Q: The target is the molybdenum cofactor biosynthesis protein MoaE from Aphanocapsa feldmannii.

Target sequence: MQPPSRLDLDLALCDRPFAPYPLLAQWSGGDWAAEAHFIGRMRGVGERGQDLQALEVEHYPGMTERMLEALAREEAARCGARRILLRHCVGQVAPGEAIVLLAVAAERRGQAIETCRRLLERLKHDAPFWKKEVGPAGQHWVRTNSGYEPSSGPLAPL

Starting minibinder: MEDDLVEIEFISGGKKLKMKVLRAQAQRLKKFLKFMKKNENGSVEIEEEDDENSIKVKLKASAEFIEEFEKFLKKLAEKGFDFYII

Here is the predicted structure of the unmutated complex.
Amino acid sequence: MQPPSRLDLDLALCDRPFAPYPLLAQWSGGDWAAEAHFIGRMRGVGERGQDLQALEVEHYPGMTERMLEALAREEAARCGARRILLRHCVGQVAPGEAIVLLAVAAERRGQAIETCRRLLERLKHDAPFWKKEVGPAGQHWVRTNSGYEPSSGPLAPL
Amino acid sequence: MEDDLVEIEFISGGKKLKMKVLRAQAQRLKKFLKFMKKNENGSVEIEEEDDENSIKVKLKASAEFIEEFEKFLKKLAEKGFDFYII
């Protein structure tokens, strides 16, 4: 039996600021019992403690969306997700603004949580985003996307 | 600056585009190109040769794709994403 090919995928790149909670309110609910949500926001302070004014996000138009769709469908098939809402910024993002919104709905909590976790890792490593932090101290390319660092001290213990 | 810059060379037909980029940028470009190869059904062919200080990527693709890809790389360089055309 082939895996279900039906995934309710609502995916878009945002070249203007977007508000995660209204999007979630419109998307959330329905037929699936479990949801997992993640919101990534731009930091106001860079890795060296410097103030930041913007994050610039560049991408390859057209192909970025196709890559993100492929990643989402692969992880949904692997983990059993039934609905995905994905928004990712492109262009300039100000401190406190959303960079990414990911919501996953599934029959069971493990499916929703695992799809969400895995897709975020795929976005970090495989998505064709080039990010640059801009501030009074200058411009710096972001070598790695923001993410959970298990050995990062107080923020790691759960 | 102890940035890990590498030389990456894109070769298509008789044309070459050489750049110095951060290693992480080079790896991201390679992943992007591998996705293009997988999803374009033979319209983009890629051959890679890597060593410690340089990466060579042979591209076999339409002239249109090569032109658009070069424009994209030049855009990244012009916008200060630490792409340096040689």

A: All structures and effects on binding here are computed from a model of the interface, and none is measured.

Q: Binder residues L29, in the first helix, and F83, in a loop, both rest against target W130. What's the likely effect of L29→T with F83→Y?

A: Likely no real change in binding. T29 has no lasting contact, while Y83 keeps the packing and adds a hydrogen bond to W130. Binder K79 also gains a salt bridge to target E56. The gains and loss may cancel, and the starting design remains the incumbent.

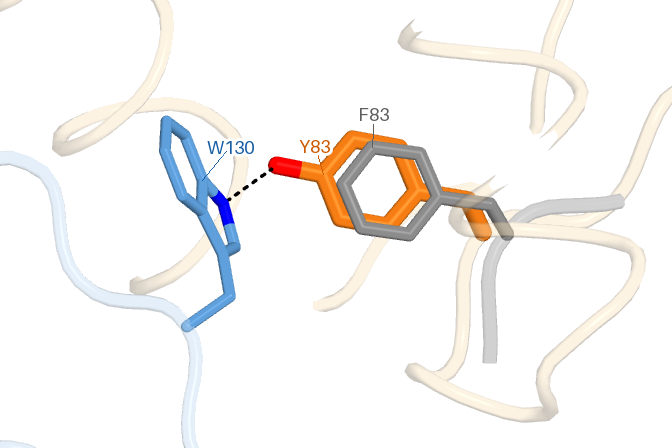
F83→Y beside target W130, with the old side chain gray, the new one orange and target residues blue. Only one of the repeated predictions is pictured each time, with dashes for its possible hydrogen bonds; some don't hold up in repeat predictions, and the text doesn't count them.

Q: Binder L76, in the second helix, lies against target E58 and W130. Would you label L76→V a gain, a loss or neutral?

A: A predicted loss, so it is dropped. V76 only grazes target E58 and W141, and the binder shifts, pulling its A24 and Q25 off W141. Valine is probably too short to reach W130.

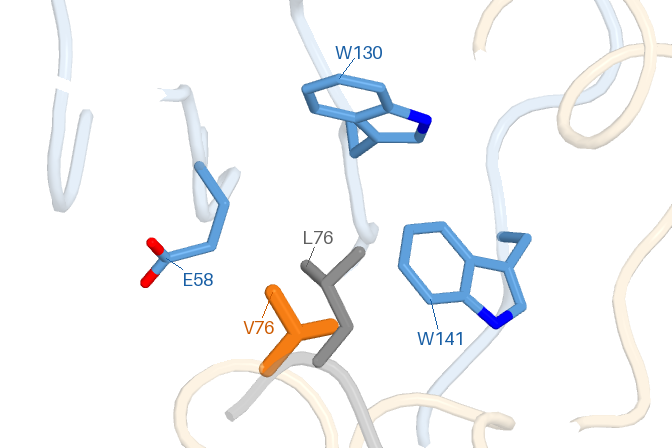
L76→V with target E58, W130 and W141.

Q: In the first helix, binder Q25 hydrogen-bonds to target W130 and W141, and binder K31 bonds to target H125's backbone and pairs with D126. Is binding diminished by Q25→F with K31→T?

A: Yes, in the prediction, and neither swap is kept. F25 and T31 merely touch W130 and D126 respectively, and binder L76 loses W130. The missing polar bonds could explain it, though either swap may be responsible.

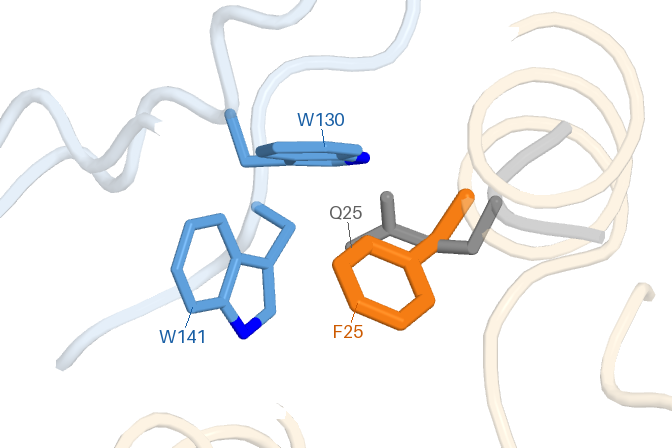
Q25→F with target W130 and W141.

Q: Binder R28, in the same helix, hydrogen-bonds to the backbone of target K124 and A127 and lies on W130. Would R28→D leave binding unaffected?

A: No, predicted binding drops sharply, with no reliable placement of the binder. A negative charge probably sits badly among backbone carbonyls and near target D126. The incumbent stays.

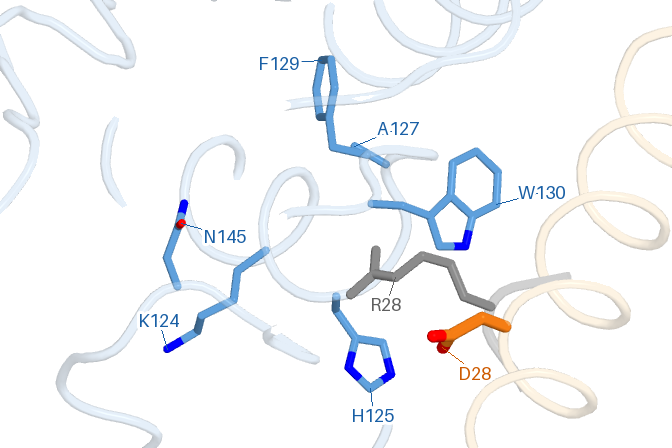
R28→D with target residues including K124, A127 and W130.

Q: Binder L29 touches target W130, binder K75 forms a salt bridge with target E58, and binder L76 touches both. Good or bad for binding: L29→R, K75→E and L76→Y together?

A: Very bad, as modelled, and all are discarded. No convincing complex emerges. E75 could repel E58, and the larger R29 and Y76 could crowd W130, but their effects can't be separated.

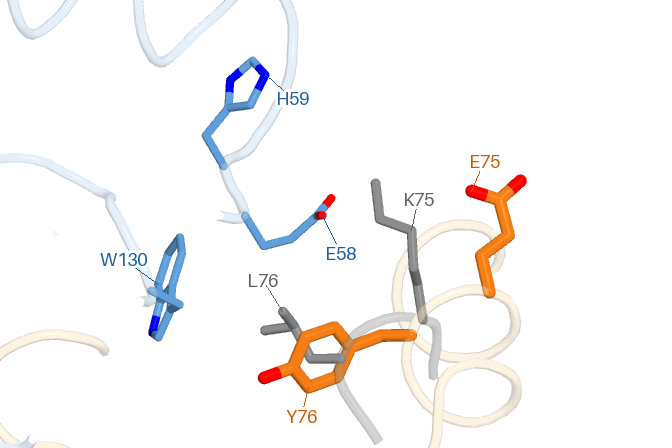
L76→Y and K75→E laid onto the earlier pose, with target E58, H59 and W130.

Q: What does L76→N, replacing the binder leucine that meets target E58 and W130, do to the strength of the complex?

A: It is predicted to weaken it greatly, leaving the binder's position uncertain. Asparagine is near leucine in size but polar, suggesting that this spot needs a hydrophobic group. Leucine stays.

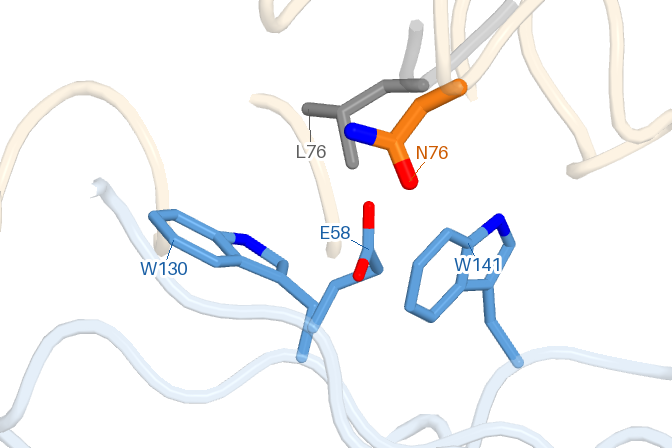
L76→N with target E58, W130 and W141.

Q: What's the likely effect of R28→L, at the binder arginine that bonds to the target's backbone and rests on W130?

A: Likely little change, so the incumbent stands. L28 still lies on W130, though the backbone bonds go, as does binder Q25's bond to target W141. Those bonds seem dispensable, so aspartate's trouble was probably its charge or poor packing.

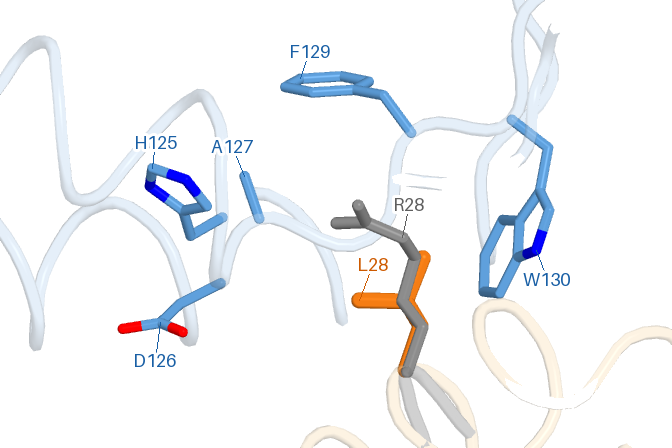
R28→L, the old binder laid onto the new pose, with target H125, D126, A127, F129 and W130.

Q: Binder Q25 hydrogen-bonds to target W130 and W141 and leans on the latter. Is Q25→N a gain, a loss or neutral?

A: A computed gain, making this design the incumbent. N25 nestles against W130, and binder F81 reaches target E56. Yet both hydrogen bonds go, along with links from binder D3, A24 and R28 to target R143, W141 and A127 respectively. The contacts don't readily explain the gain.

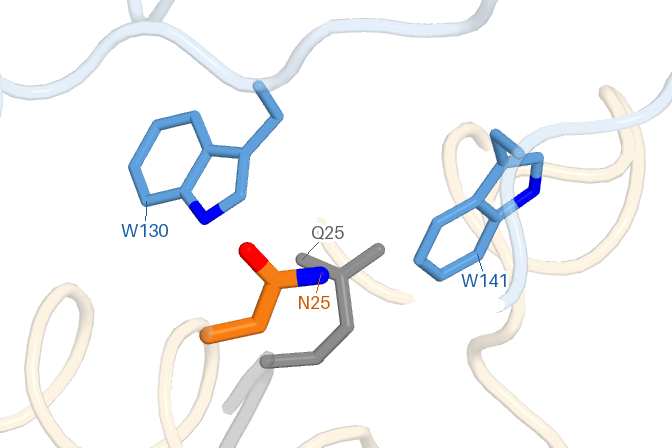
Q25→N with target W130 and W141.

Q: Binder F35, in the first helix, covers target R66, M67 and A70, while binder L76 meets E58 and W130. Is binding diminished by F35→Q with L76→V?

A: Yes, greatly, in the model, which finds no dependable pose, so both are dropped. L76→V was already unfavorable alone, and a polar glutamine may add to the damage by giving up hydrophobic cover of the target helix.

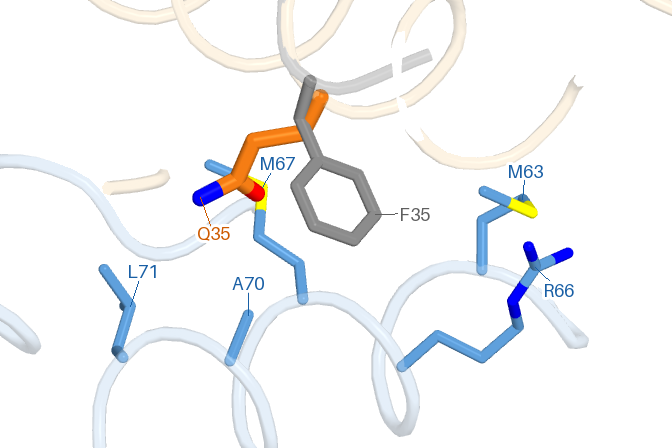
F35→Q laid onto the earlier pose, with target M63, R66, M67, A70 and L71.

Q: Binder R28 touches target W130 and K124's backbone, binder M36 rests on target M63, and binder E40, in a loop, pairs with target R66. Would R28→I, M36→I and E40→R together leave binding unaffected?

A: No, binding is expected to rise, and all three enter the incumbent. In a shifted pose, I28 sits on target P128 and W130, I36 just brushes M63, and R40 has no regular partner. Binder N25 and F32 gain contacts with W130, and K31 with target H125. A snugger first helix may be the reason, but no single swap can be credited.

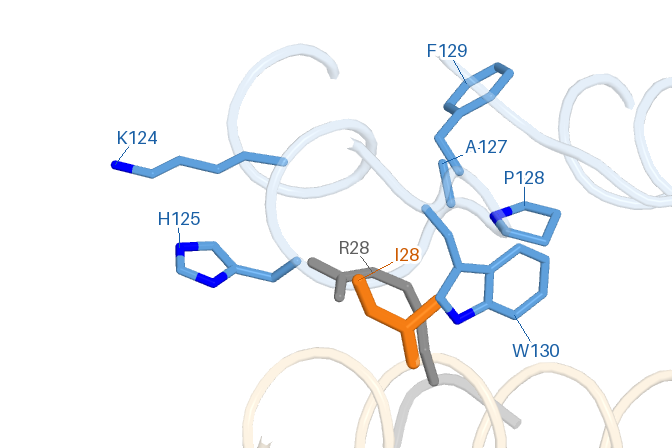
R28→I with target residues including K124, P128 and W130.

Q: Binder I28 now sits on target P128 and W130, and binder F32, a helical turn away, touches those plus Y60 and M63. Good or bad: I28→K with F32→L?

A: Good, by prediction, and this becomes the incumbent. K28 hydrogen-bonds to the backbone of target K124 and F129 and lies along H125 and W130, while L32 keeps only Y60. The binder shifts again, bringing its L5 and Y84 onto target R143, though N25 and K31 lose hydrogen bonds. Lysine's nonpolar stem and charged tip plausibly suit this site, perhaps helped by the room leucine leaves.

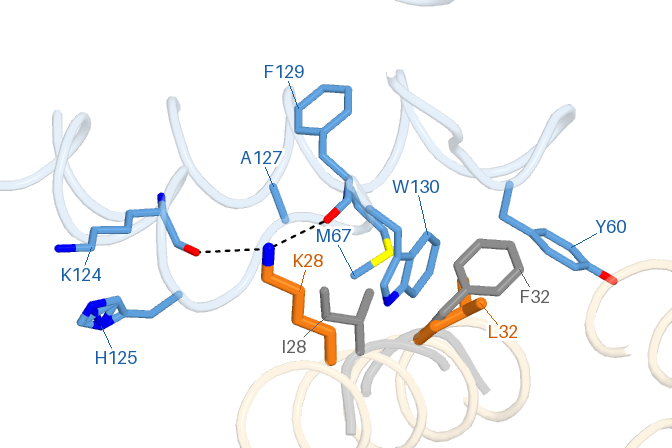
F32→L and I28→K with target residues including Y60, K124, H125, F129 and W130.

Q: Binder A24 has no regular contact, and binder L29 touches target W130. Binder K79, in the second helix, pairs with target E58 and bonds through the backbone to K132. What do A24→E, L29→M and K79→F do to the complex?

A: They weaken it in the model and aren't kept. E24 pairs with target R143, M29 retains W130, and F79 spreads over target E56 to E58, W130 to K132, and W141. But the pose moves, K79's salt bridge is gone, and binder F81 leaves E56 and E58. Those losses may outweigh the added contacts.

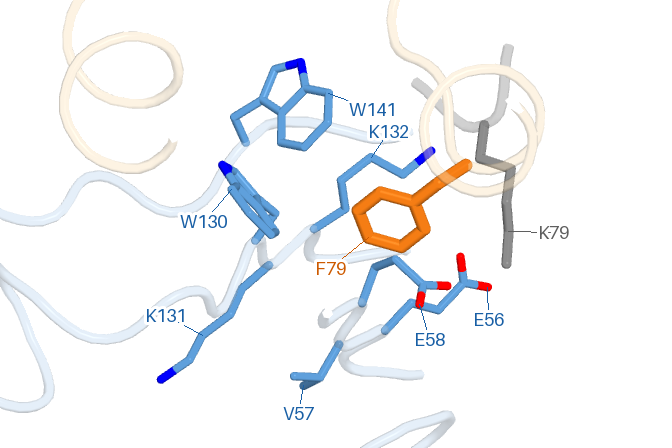
K79→F with target E56, V57, E58, W130, K131, K132 and W141.

Q: Binder V21, on the second strand, has no consistent target contact. What's the likely effect of V21→S?

A: Likely none to speak of, and the incumbent holds. S21 also stays clear of the target, which probably explains the tolerance, although binder N25 and K75 pick up contacts with target W130 and E58 respectively.

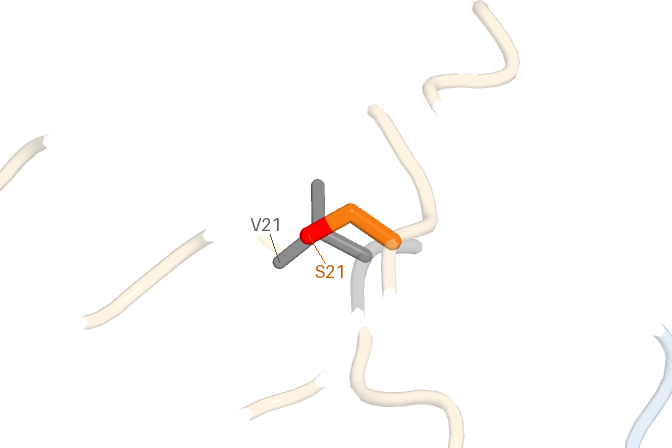
V21→S, with no target residue close enough to be drawn.

Q: Binder L76 still lies against target E58 and W130. Gain, loss or neutral for L76→R?

A: A modelled loss, so leucine remains. R76 pairs with E58 and bonds to target H59's backbone, but gives up W130. Binder K75 loses its own bridge to E58, and binder F72 loses H59. Arginine seems to trade useful hydrophobic packing for a charge pair the binder already had.

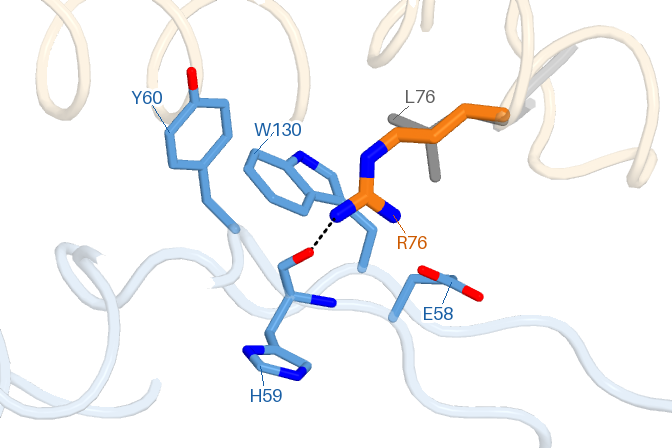
L76→R with target E58, H59, Y60 and W130.

Q: Binder F69, in the second helix, only skims target Y60. Is binding diminished by F69→L?

A: Yes, predicted binding falls, and the swap is dropped. L69 skims Y60 too, while binder L5 and Y84 come off target R143. The local contacts don't explain this; perhaps the ring supports the binder's own fold.

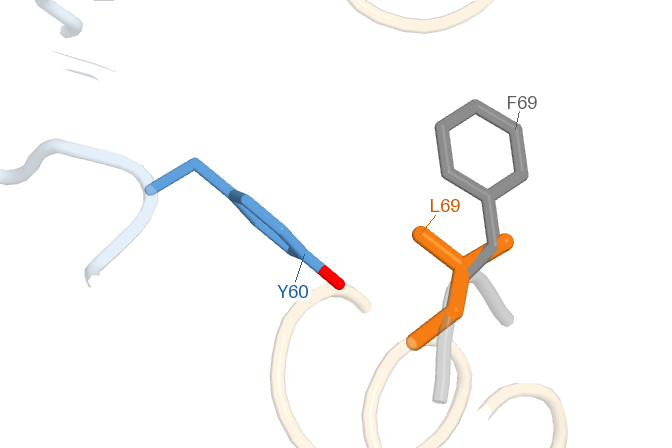
F69→L with target Y60.

Q: Binder F35 spans target M63, R66, M67 and A70. Would F35→V leave binding unaffected?

A: No, it is expected to drop, so phenylalanine stays. V35 reaches only the two methionines. Binder N39 gains M63, but L5 and Y84 again lose target R143. Valine is probably too small to cover this stretch of helix.

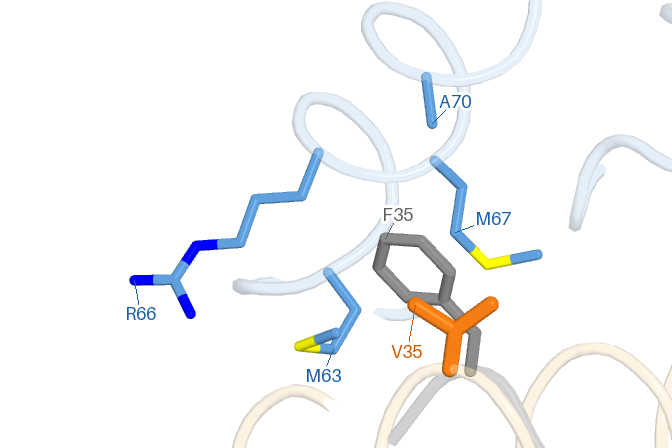
F35→V with target M63, R66, M67 and A70.

Q: Binder A24 and L59, the latter on the fourth strand, have no steady partners, while binder L76 meets target E58 and W130. Good or bad: A24→E, L59→M and L76→I?

A: Bad, as computed, and none is kept. E24 and M59 find no partners either, I76 touches E58 without W130, and binder L5 and Y84 leave target R143. Isoleucine's branching may fit poorly, as valine's may have, but the swap isn't isolated here.

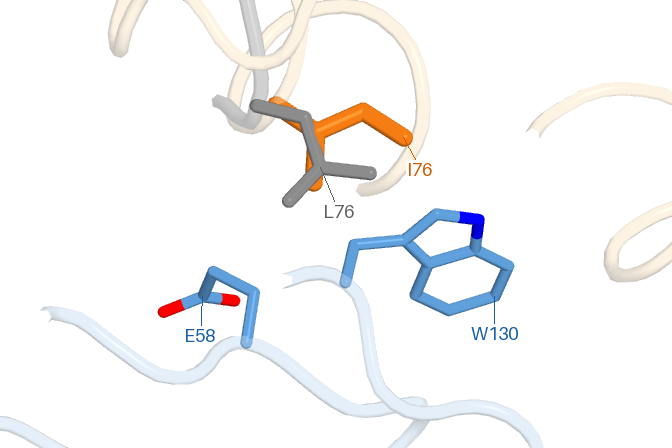
L76→I with target E58 and W130.

Q: Binder N41, in a loop, has no lasting contact, and binder K79 links to target E58 and K132. What do N41→Y and K79→F do to the complex?

A: They are predicted to weaken it greatly, and the incumbent stays. Y41 touches target M63 and hydrogen-bonds to R66, but F79 only rests on K132, and binder L5 and Y84 lose target R143. Both designs with K79→F lose its salt bridge and fare worse, which suggests the lysine matters, though it was never swapped alone.

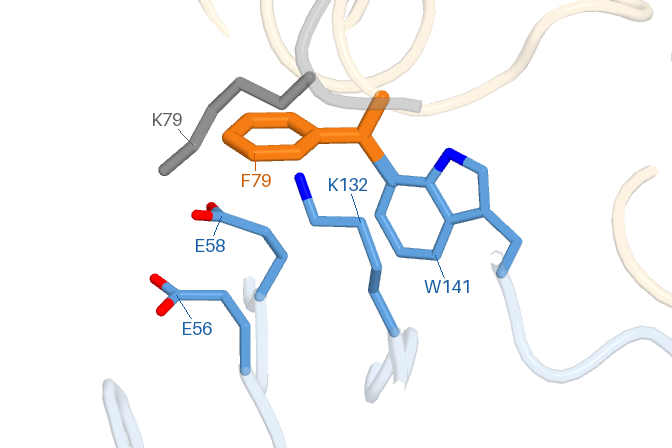
K79→F with target E56, E58, K132 and W141.

Q: Which design is best overall?

A: The one carrying Q25→N, R28→K, F32→L, M36→I and E40→R. It is predicted to bind far better than the start, with a confidently modelled interface.

Final sequence: MEDDLVEIEFISGGKKLKMKVLRANAQKLKKLLKFIKKNRNGSVEIEEEDDENSIKVKLKASAEFIEEFEKFLKKLAEKGFDFYII

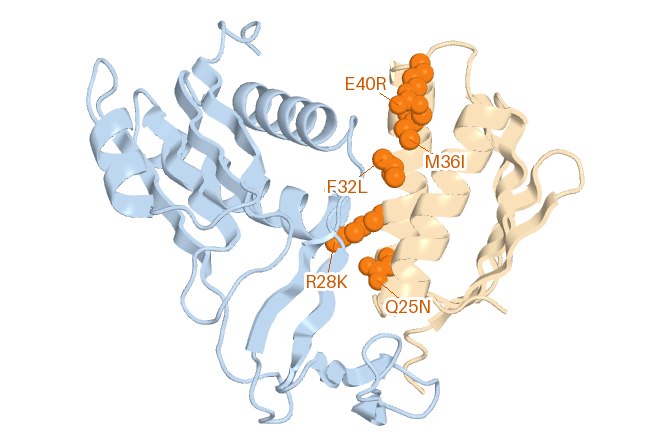
The final complex, with the target pale blue, the binder pale orange and side chains that differ from the start as orange spheres.

Q: What does this target want from a binder?

A: The predictions favor a largely hydrophobic cradle around target W130, formed by binder N25, K28, L29, F72, L76, F81 and F83. Leucine at 76 is the clearest preference, since every design replacing it fares worse. Position 25 does better with asparagine than glutamine. Position 28 accepts a hydrophobic or long, positive side chain, with lysine in the best design.

Target Y60 and the helix from M63 to A70 take further hydrophobic cover from binder L32, I36 and a large ring at 35. Binder K31 faces target D126, and K75 and K79 face E58, so positive charges appear to suit those edges. Binder L5 and Y84 rest on target R143, contacts that several weaker designs lose.

The predictions argue against aspartate at binder 28, shorter or polar residues at 76, a small side chain at 35, leucine in place of F69 and, less certainly, phenylalanine at 79. Extra contacts alone are no sign of better predicted binding when they displace existing ones.